# Side-chain swaps in a minibinder against a DUF2188 protein

The target is a DUF2188 domain-containing protein from Hyphomicrobiales.

Target sequence: MPIYRLEPVDRDSPHWQRSWHRDVCLVGAASEAEARELAAAVFDQVVRHQGREPLVAPWSNKDLVTCTEADSVPDHMAEGMVALPDGLGGWQLRGQGVDSTEIDS

Starting binder sequence: SMTLTKKEFIEVLKKTGEDKKFKKLMKRYKDKIEKTKDPKEREELGRKAALNVYEKAQEVLRKEGVPVEEIEEDLQNHVKEAIKTGLVFEVIVN

In silico complex, binder last:
Amino acid sequence: MPIYRLEPVDRDSPHWQRSWHRDVCLVGAASEAEARELAAAVFDQVVRHQGREPLVAPWSNKDLVTCTEADSVPDHMAEGMVALPDGLGGWQLRGQGVDSTEIDS
Amino acid sequence: SMTLTKKEFIEVLKKTGEDKKFKKLMKRYKDKIEKTKDPKEREELGRKAALNVYEKAQEVLRKEGVPVEEIEEDLQNHVKEAIKTGLVFEVIVN
């Protein structure tokens, strides 16, 4: 099962207004297309009342996000999961088949 | 279309006993951001905090029967605002 590394490259694009996260993530998926879809599902920011309807989720845009196979992965990484740095020195796992992340001090 | 006010959200957190967990999480991010000098790193920490708080808020609201899918934009805006002000001011903890 591949683990993909998705890395943003043009964070100044207005499309990033559609995303909660503008940093690296790891995604367990069968293909690059699936990895990008899973990342978009986790990070996409819903904009319902804005005049920027042309904005697209940046994770599916190959010019905004590179996708390579990951060399190193966190423990318990599995298909359907998205991992991201939590900013507190740890990893947070999201996605299908993963329960809520525990709050840890 | 359904809406959720910030006051209603905080009341749900208090009703479920989750407000202390959110307070602790927000304090961890606040302390880290105050120690971080690079403006880009501070902004990224703010977004990471927003995602974490948003995910946990959805979980709590779903357990309480709130139709989270109908209020996603409102909830996102409340969480973003709380993090901007609560990372500086303790909005959720107050």

All structures and binding effects described here are computed, not measured, and may be mistaken.

## Round 1: glutamate 55 to lysine

Swapping glutamate 55 to lysine in binder helix 3 is predicted to be damaging. Glu55 lies against target Arg94, and the variant has no reliable docking position. A positive charge beside that arginine may be unfavorable in this setting. The starting design remains the parent.

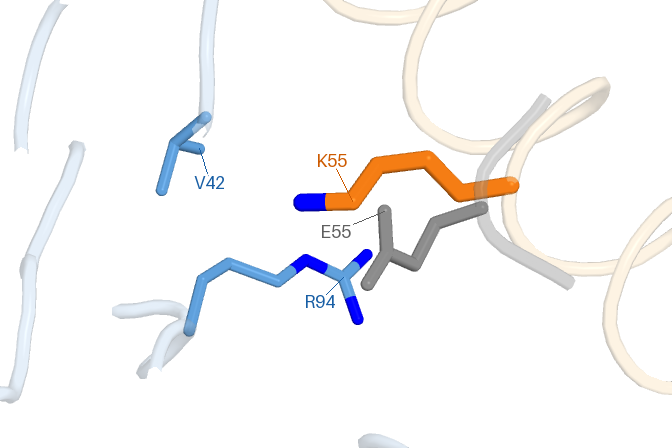
Glutamate 55 (gray) to lysine (orange), overlaid on the parent's pose, with target Val42 and Arg94 (blue). Only one of the repeated predictions is pictured each time, with dashes for its possible hydrogen bonds; the text goes by what most predictions agree on, which may be fewer bonds.

## Round 2: tyrosine 29 to histidine

Predicted affinity falls on changing tyrosine 29 to histidine in helix 2. Tyr29 hydrogen-bonds to the backbone of target Asp86 and rests on target Leu88. The variant cannot be placed confidently, perhaps because the shorter histidine cannot make both contacts.

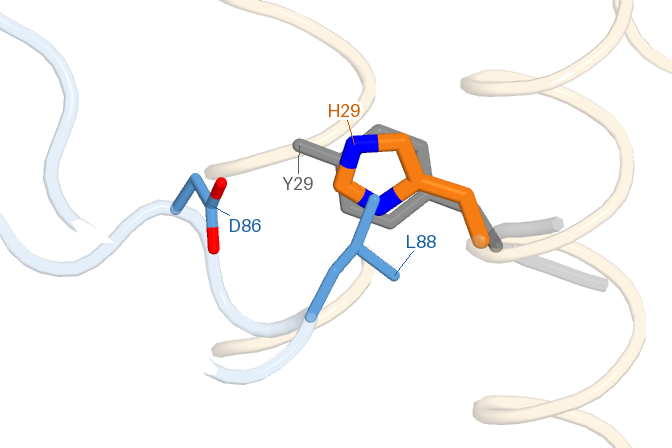
Tyrosine 29 to histidine, overlaid on the parent's pose, with target Asp86 and Leu88.

## Round 3: glutamate 59 to alanine

Changing glutamate 59 to alanine in helix 3 is expected to enhance affinity, and this variant becomes the parent. Glu59 has no stable partner, whereas Ala59 sits against target Ser100 in a shifted pose. Removing an unpaired acidic group may let this part of the target approach.

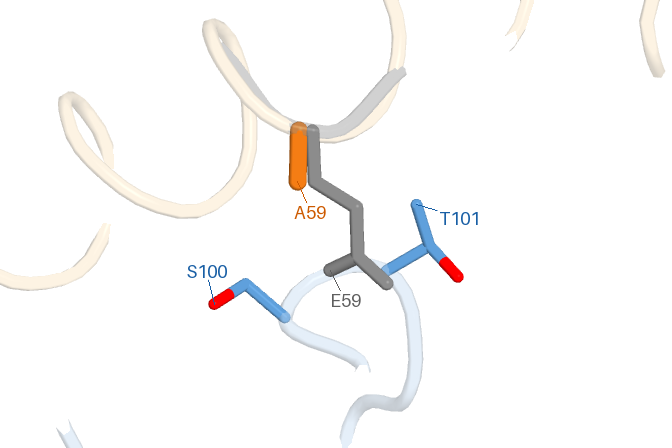
Glutamate 59 to alanine, with the old binder overlaid on the new pose, beside target Ser100 and Thr101.

## Round 4: lysine 21 to proline, leucine 25 to glutamate, lysine 63 to arginine

With lysine 21 to proline, leucine 25 to glutamate and lysine 63 to arginine, predicted affinity falls sharply. In helix 2, Lys21 grazes target Thr101 and Ile103, and Leu25 packs against Ile103. In helix 3, Lys63 brushes target Asp99 and Thr101. No dependable complex emerges. A helix-breaking proline and a charge at a nonpolar contact are both plausible causes.

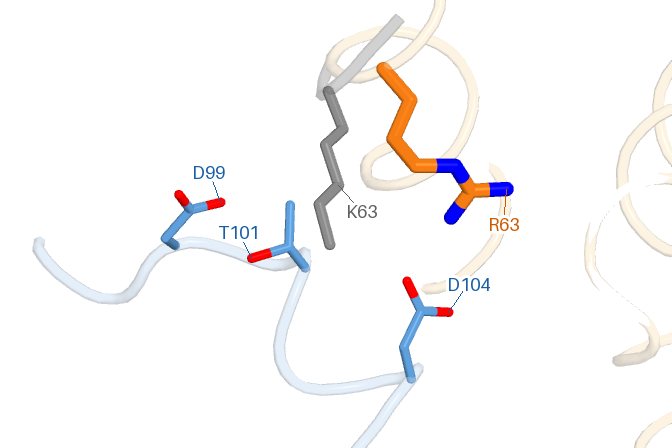
Lysine 63 to arginine, with target Asp99, Thr101 and Asp104.

## Round 5: aspartate 74 to glutamate

The swap of aspartate 74 to glutamate in helix 4 is predicted to be tolerated. The charge is preserved, and neither side chain engages the target consistently. With no clear gain, the parent is kept.

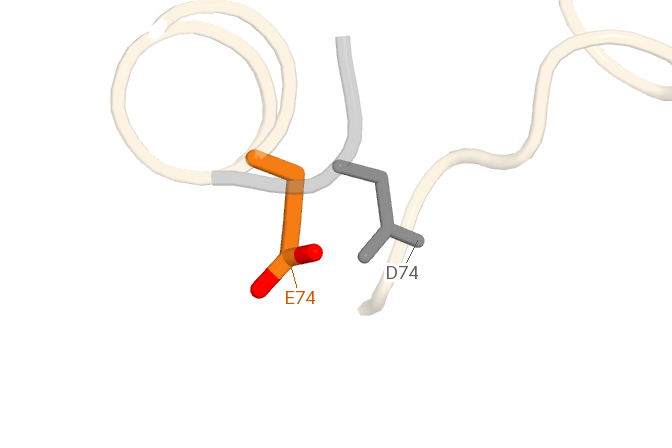
Aspartate 74 to glutamate, with the old binder overlaid on the new pose and no target residue near enough to draw.

## Round 6: leucine 25 to phenylalanine

Swapping leucine 25 to phenylalanine is expected to reduce affinity greatly. Leu25 meets target Ile103, while the variant has no trustworthy pose. Both side chains are nonpolar, so the position appears to select for shape as well.

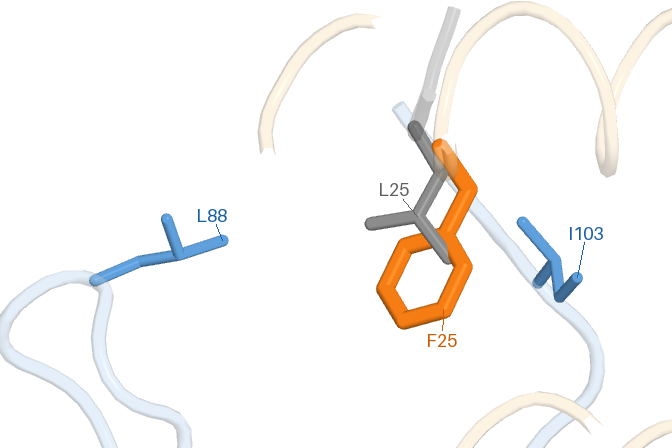
Leucine 25 to phenylalanine, with target Leu88 and Ile103.

## Round 7: lysine 21 to isoleucine, arginine 28 to glutamate, lysine 32 to tyrosine

Together, lysine 21 to isoleucine, arginine 28 to glutamate and lysine 32 to tyrosine are predicted to be highly damaging. Along helix 2, Lys21 makes only glancing contacts, Arg28 leans on target Leu88, and Lys32 hydrogen-bonds to the backbone of target Gly87. Docking becomes uncertain, possibly because the hold on this target loop is disturbed.

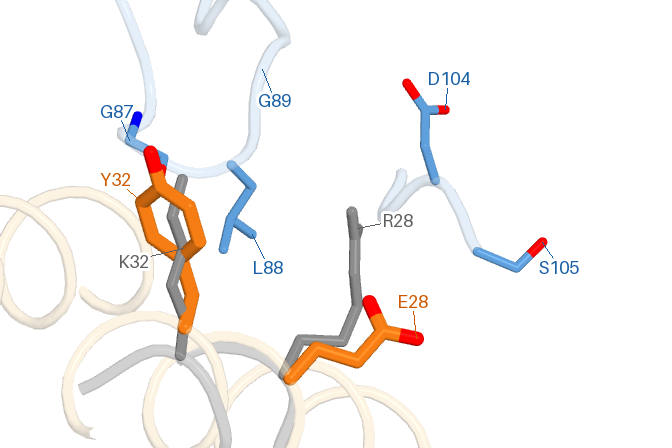
Arginine 28 to glutamate and lysine 32 to tyrosine, overlaid on the parent's pose, with target Gly87, Leu88 and Gly89.

## Round 8: alanine 59 to glycine

Changing alanine 59 to glycine leaves predicted affinity about level, and the parent keeps alanine. Gly59 only skims target Ser100 and Thr101, while binder Lys63 settles onto Thr101. This suggests that round 3 owes more to removing glutamate than to alanine's contact with Ser100.

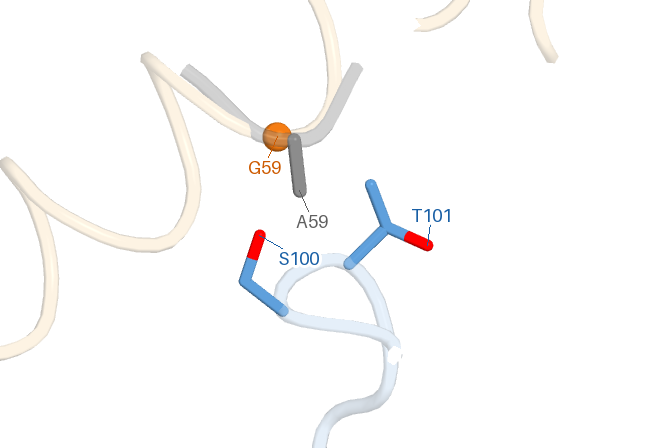
Alanine 59 to glycine, with target Ser100 and Thr101.

## Round 9: tyrosine 29 to proline

On swapping tyrosine 29 to proline, predicted affinity falls steeply. Proline lacks the ring and hydroxyl with which Tyr29 meets target Asp86 and Leu88, and no reliable pose is found. It probably also distorts helix 2, which could explain why it fares worse than histidine.

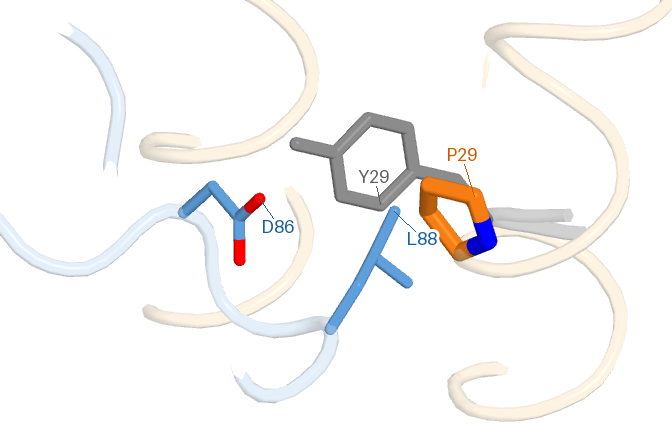
Tyrosine 29 to proline, overlaid on the parent's pose, with target Asp86 and Leu88.

## Round 10: phenylalanine 22 to valine, asparagine 52 to glutamine, alanine 59 to lysine

The combination of phenylalanine 22 to valine, asparagine 52 to glutamine and alanine 59 to lysine is predicted to be tolerated, but is not carried forward. In helix 2, Val22 loses a faint contact with target Ile103. In helix 3, Gln52 hydrogen-bonds to target Gln92, as the Asn52 backbone does in the parent, and Lys59 only grazes target Ser100.

The pose shifts, and gains and losses may cancel. Binder Arg28 and Lys48 gain hydrogen bonds to the target backbone at Leu88 and Pro85. Meanwhile, Lys48 loses its salt bridge to target Asp23, binder Leu51 loses its backbone hydrogen bond to target Arg94, and binder Arg47 nears the like-charged target Arg22.

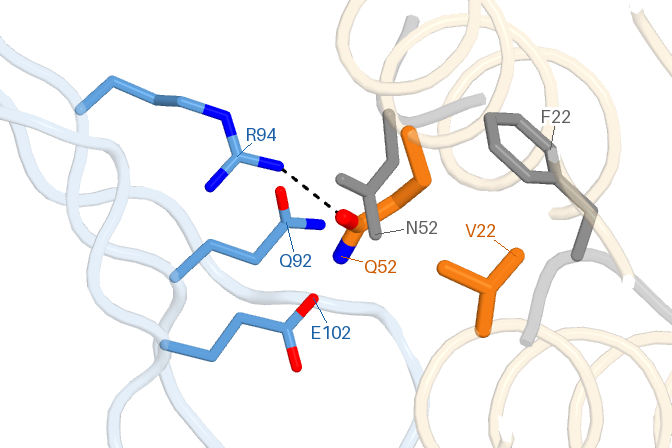
Asparagine 52 to glutamine and phenylalanine 22 to valine, with the old binder overlaid on the new pose, beside target Gln92, Arg94 and Glu102.

## Round 11: leucine 45 to alanine

Shortening leucine 45 to alanine in helix 3 is expected to reduce affinity. Leu45 covers target Gly87, which alanine no longer reaches. Binder Lys32 and Leu51 lose hydrogen bonds to target Gly87 and Arg94, and binder Lys48 leaves target Asp86. A new salt bridge from binder Glu55 to Arg94 apparently does not compensate.

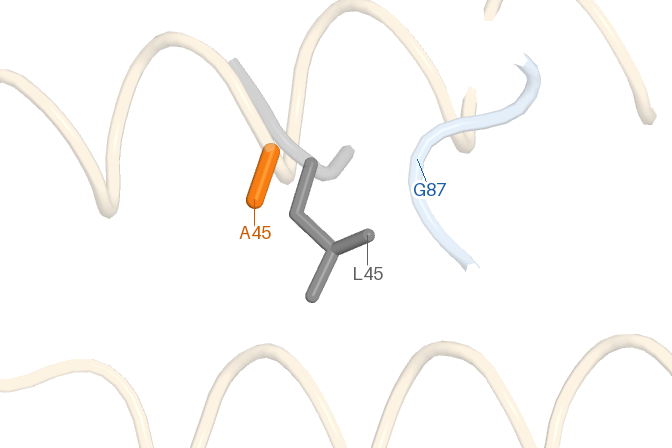
Leucine 45 to alanine, with target Gly87.

## Round 12: leucine 25 to isoleucine

Changing leucine 25 to isoleucine is predicted to be severely damaging. The parent's contact with target Ile103 gives way to an uncertain pose. Isoleucine matches leucine in size but branches nearer the backbone, so this result, like that for phenylalanine, suggests a strict shape requirement.

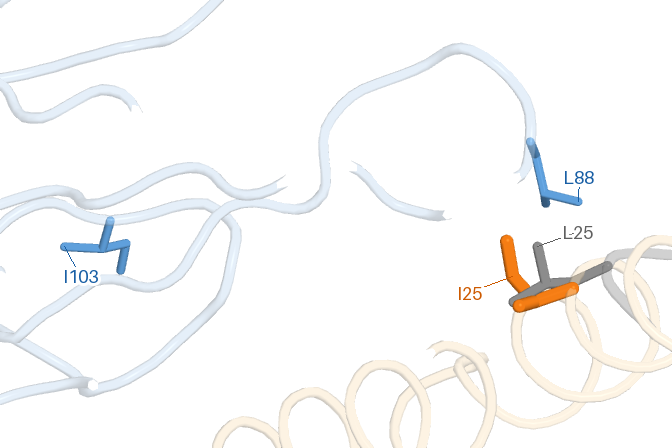
Leucine 25 to isoleucine, with target Leu88 and Ile103.

## Round 13: lysine 24 to arginine, tyrosine 29 to tryptophan, lysine 63 to proline

When lysine 24 to arginine, tyrosine 29 to tryptophan and lysine 63 to proline are combined, predicted affinity falls markedly. Lys24, in helix 2, has no lasting target contact and Lys63 only marginal ones, whereas Tyr29 holds target Asp86 and Leu88. The variant does not dock convincingly. Tryptophan may fit poorly, or proline may disrupt helix 3, but the effects cannot be separated.

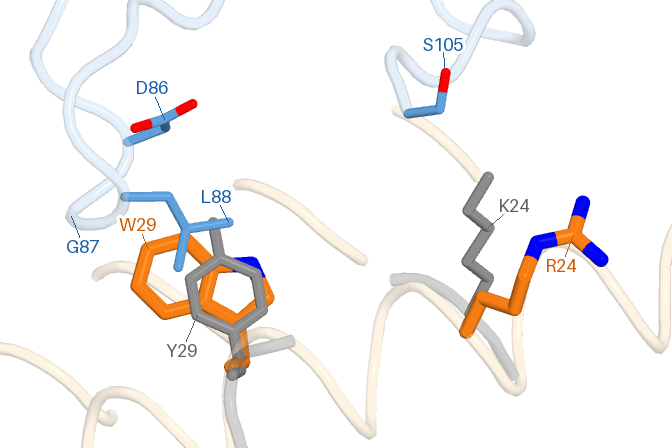
Tyrosine 29 to tryptophan and lysine 24 to arginine, overlaid on the parent's pose, with target Asp86, Gly87, Leu88 and Ser105.

## Round 14: tyrosine 29 to arginine, leucine 45 to alanine, lysine 56 to phenylalanine

Swapping tyrosine 29 to arginine, leucine 45 to alanine and lysine 56 to phenylalanine is expected to reduce affinity substantially. Tyr29 and Leu45 contact the target's Asp86–Leu88 loop, and Lys56, in helix 3, lies on target Ile103. No credible pose remains. Ala45 is unfavorable alone, and the larger drop here suggests that at least one other swap adds to the cost.

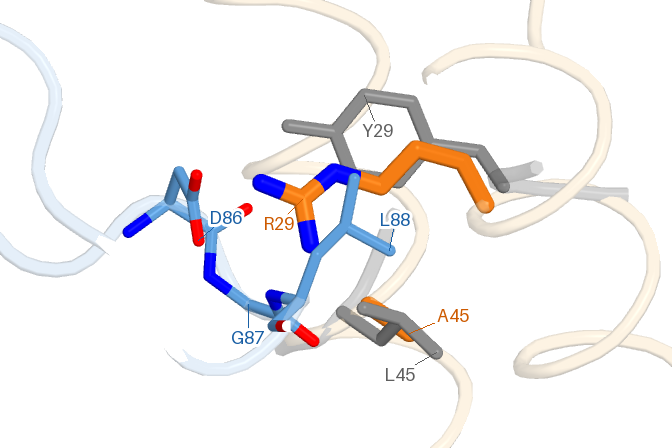
Tyrosine 29 to arginine and leucine 45 to alanine, overlaid on the parent's pose, with target Asp86, Gly87 and Leu88.

## Round 15: lysine 32 to tyrosine

On its own, lysine 32 to tyrosine is predicted to be very damaging. Lys32 lies along target Gly87 and Leu88 and hydrogen-bonds to the Gly87 backbone. The variant's placement is unresolved, perhaps because a rigid ring cannot mimic the flexible lysine. This swap could suffice to explain round 7, though the other two there may also be harmful.

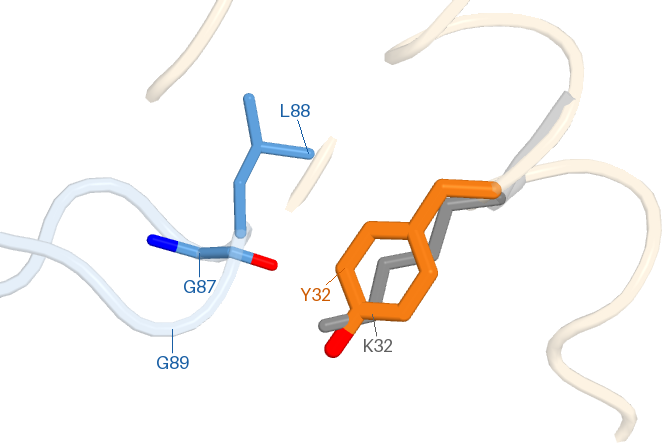
Lysine 32 to tyrosine, overlaid on the parent's pose, with target Gly87, Leu88 and Gly89.

## Round 16: isoleucine 33 to leucine, lysine 48 to tyrosine, leucine 51 to phenylalanine

With isoleucine 33 to leucine, lysine 48 to tyrosine and leucine 51 to phenylalanine, predicted affinity rises sharply, and all three enter the parent. Position 33, in helix 2, stays out of regular contact with the target. In helix 3, Tyr48 gives up lysine's salt bridge to target Asp23 but spreads over target His21, Pro85, Asp86 and Gly87. Phe51, like Leu51, meets target Trp20 and Arg94, and also reaches target Val42, Phe43 and Leu84.

In the shifted pose, binder Ala50 meets Trp20, binder Arg47 lies against target Arg22 despite their like charges, and binder Asn52 leaves target Gln92. Broader aromatic packing is a likely source of the gain, although no single swap can be credited.

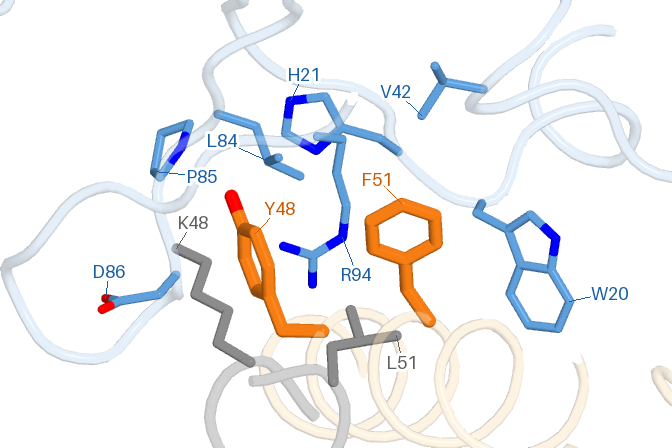
Lysine 48 to tyrosine and leucine 51 to phenylalanine, with target Trp20, His21, Val42, Leu84, Pro85, Asp86 and Arg94.

## Round 17: glutamate 55 to lysine

In this parent, glutamate 55 to lysine is predicted to be advantageous, and it is carried forward. Glu55 forms a salt bridge with target Arg94. Lys55 forfeits that pairing, but packs against Arg94 and target Val42 and hydrogen-bonds to the Val42 backbone. The same swap is unfavorable in round 1, so the intervening swaps and shifts in pose may be what brings this backbone within reach.

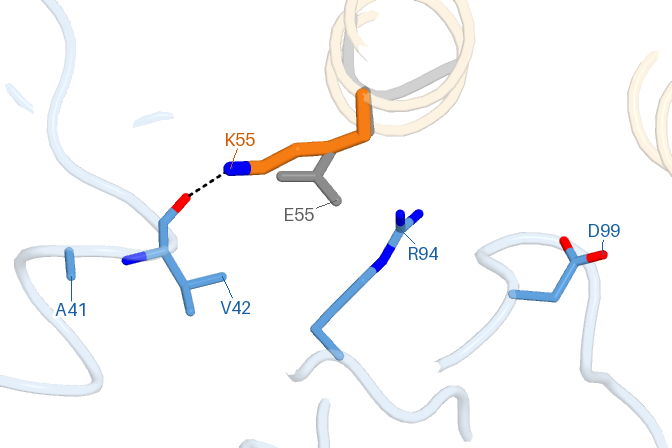
Glutamate 55 to lysine, with target Ala41, Val42, Arg94 and Asp99.

## Round 18: alanine 50 to glutamine

Changing alanine 50 to glutamine in helix 3 is expected to reduce affinity greatly, so alanine stays. Both residues contact target Trp20. Elsewhere, binder Glu72 reaches target Val46 and binder Tyr29 stops packing against target Asp86. These modest changes do not explain so large a loss, though a longer polar side chain may crowd the tryptophan.

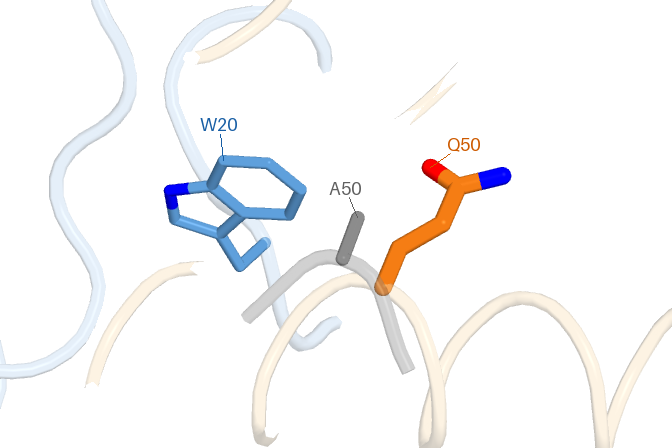
Alanine 50 to glutamine, with target Trp20.

## Round 19: lysine 80 to threonine

The swap of lysine 80 to threonine in helix 4 is predicted to be strongly damaging and is not kept. Lys80 lies against target Trp20 and hydrogen-bonds to target Gln45. Threonine does neither, presumably because it is too short. The pose shifts, bringing binder Phe51 and Asn52 onto target Gln92, but separating Phe51 from target Val42 and binder Arg47 from target Arg22.

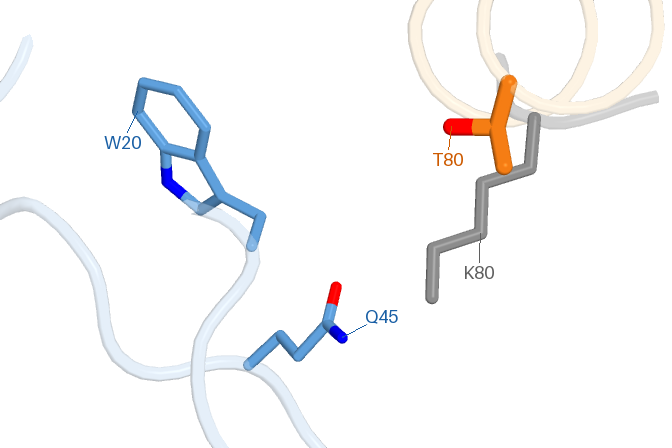
Lysine 80 to threonine, with target Trp20 and Gln45.

## The final design and what the target favors

The best design is that of round 17. It carries glutamate 59 to alanine, isoleucine 33 to leucine, lysine 48 to tyrosine, leucine 51 to phenylalanine and glutamate 55 to lysine. Its predicted affinity is far above that of the starting binder, and its interface is modelled with confidence.

Final binder sequence: SMTLTKKEFIEVLKKTGEDKKFKKLMKRYKDKLEKTKDPKEREELGRYAAFNVYKKAQAVLRKEGVPVEEIEEDLQNHVKEAIKTGLVFEVIVN

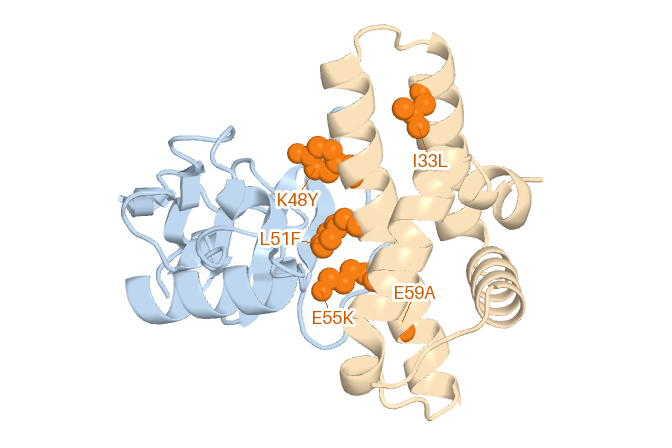
The final complex, with the target pale blue, the binder pale orange and side chains that differ from the start as orange spheres.

The predictions favor an aromatic center on binder helix 3. Tyr48 covers target His21 and Pro85–Gly87, while Phe51 joins the nonpolar patch of target Trp20, Val42, Phe43 and Leu84, though the two rings are only tested together. Around Trp20, the binder does better with a small alanine at 50 and a long lysine at 80 that also reaches target Gln45. Binder Tyr54 and Gln76 also touch Trp20, and binder Glu73 pairs with target Arg48, but these positions are untested.

At the target's Asp86–Leu88 loop, the predictions favor side chains that pack while hydrogen-bonding to its backbone, namely binder Tyr29 and Lys32. Lysine at binder position 55 does likewise at target Val42, but helps only in the remodelled interface. Leucine is preferred at binder positions 25 and 45 in the earlier pose, although neither is among the final design's main contacts.

The changes to avoid are glutamate at 59, tyrosine at 32, glutamine at 50, shortened side chains at 45 or 80, proline within the contacting helices, and the tested replacements of Leu25 and Tyr29, even those that look conservative.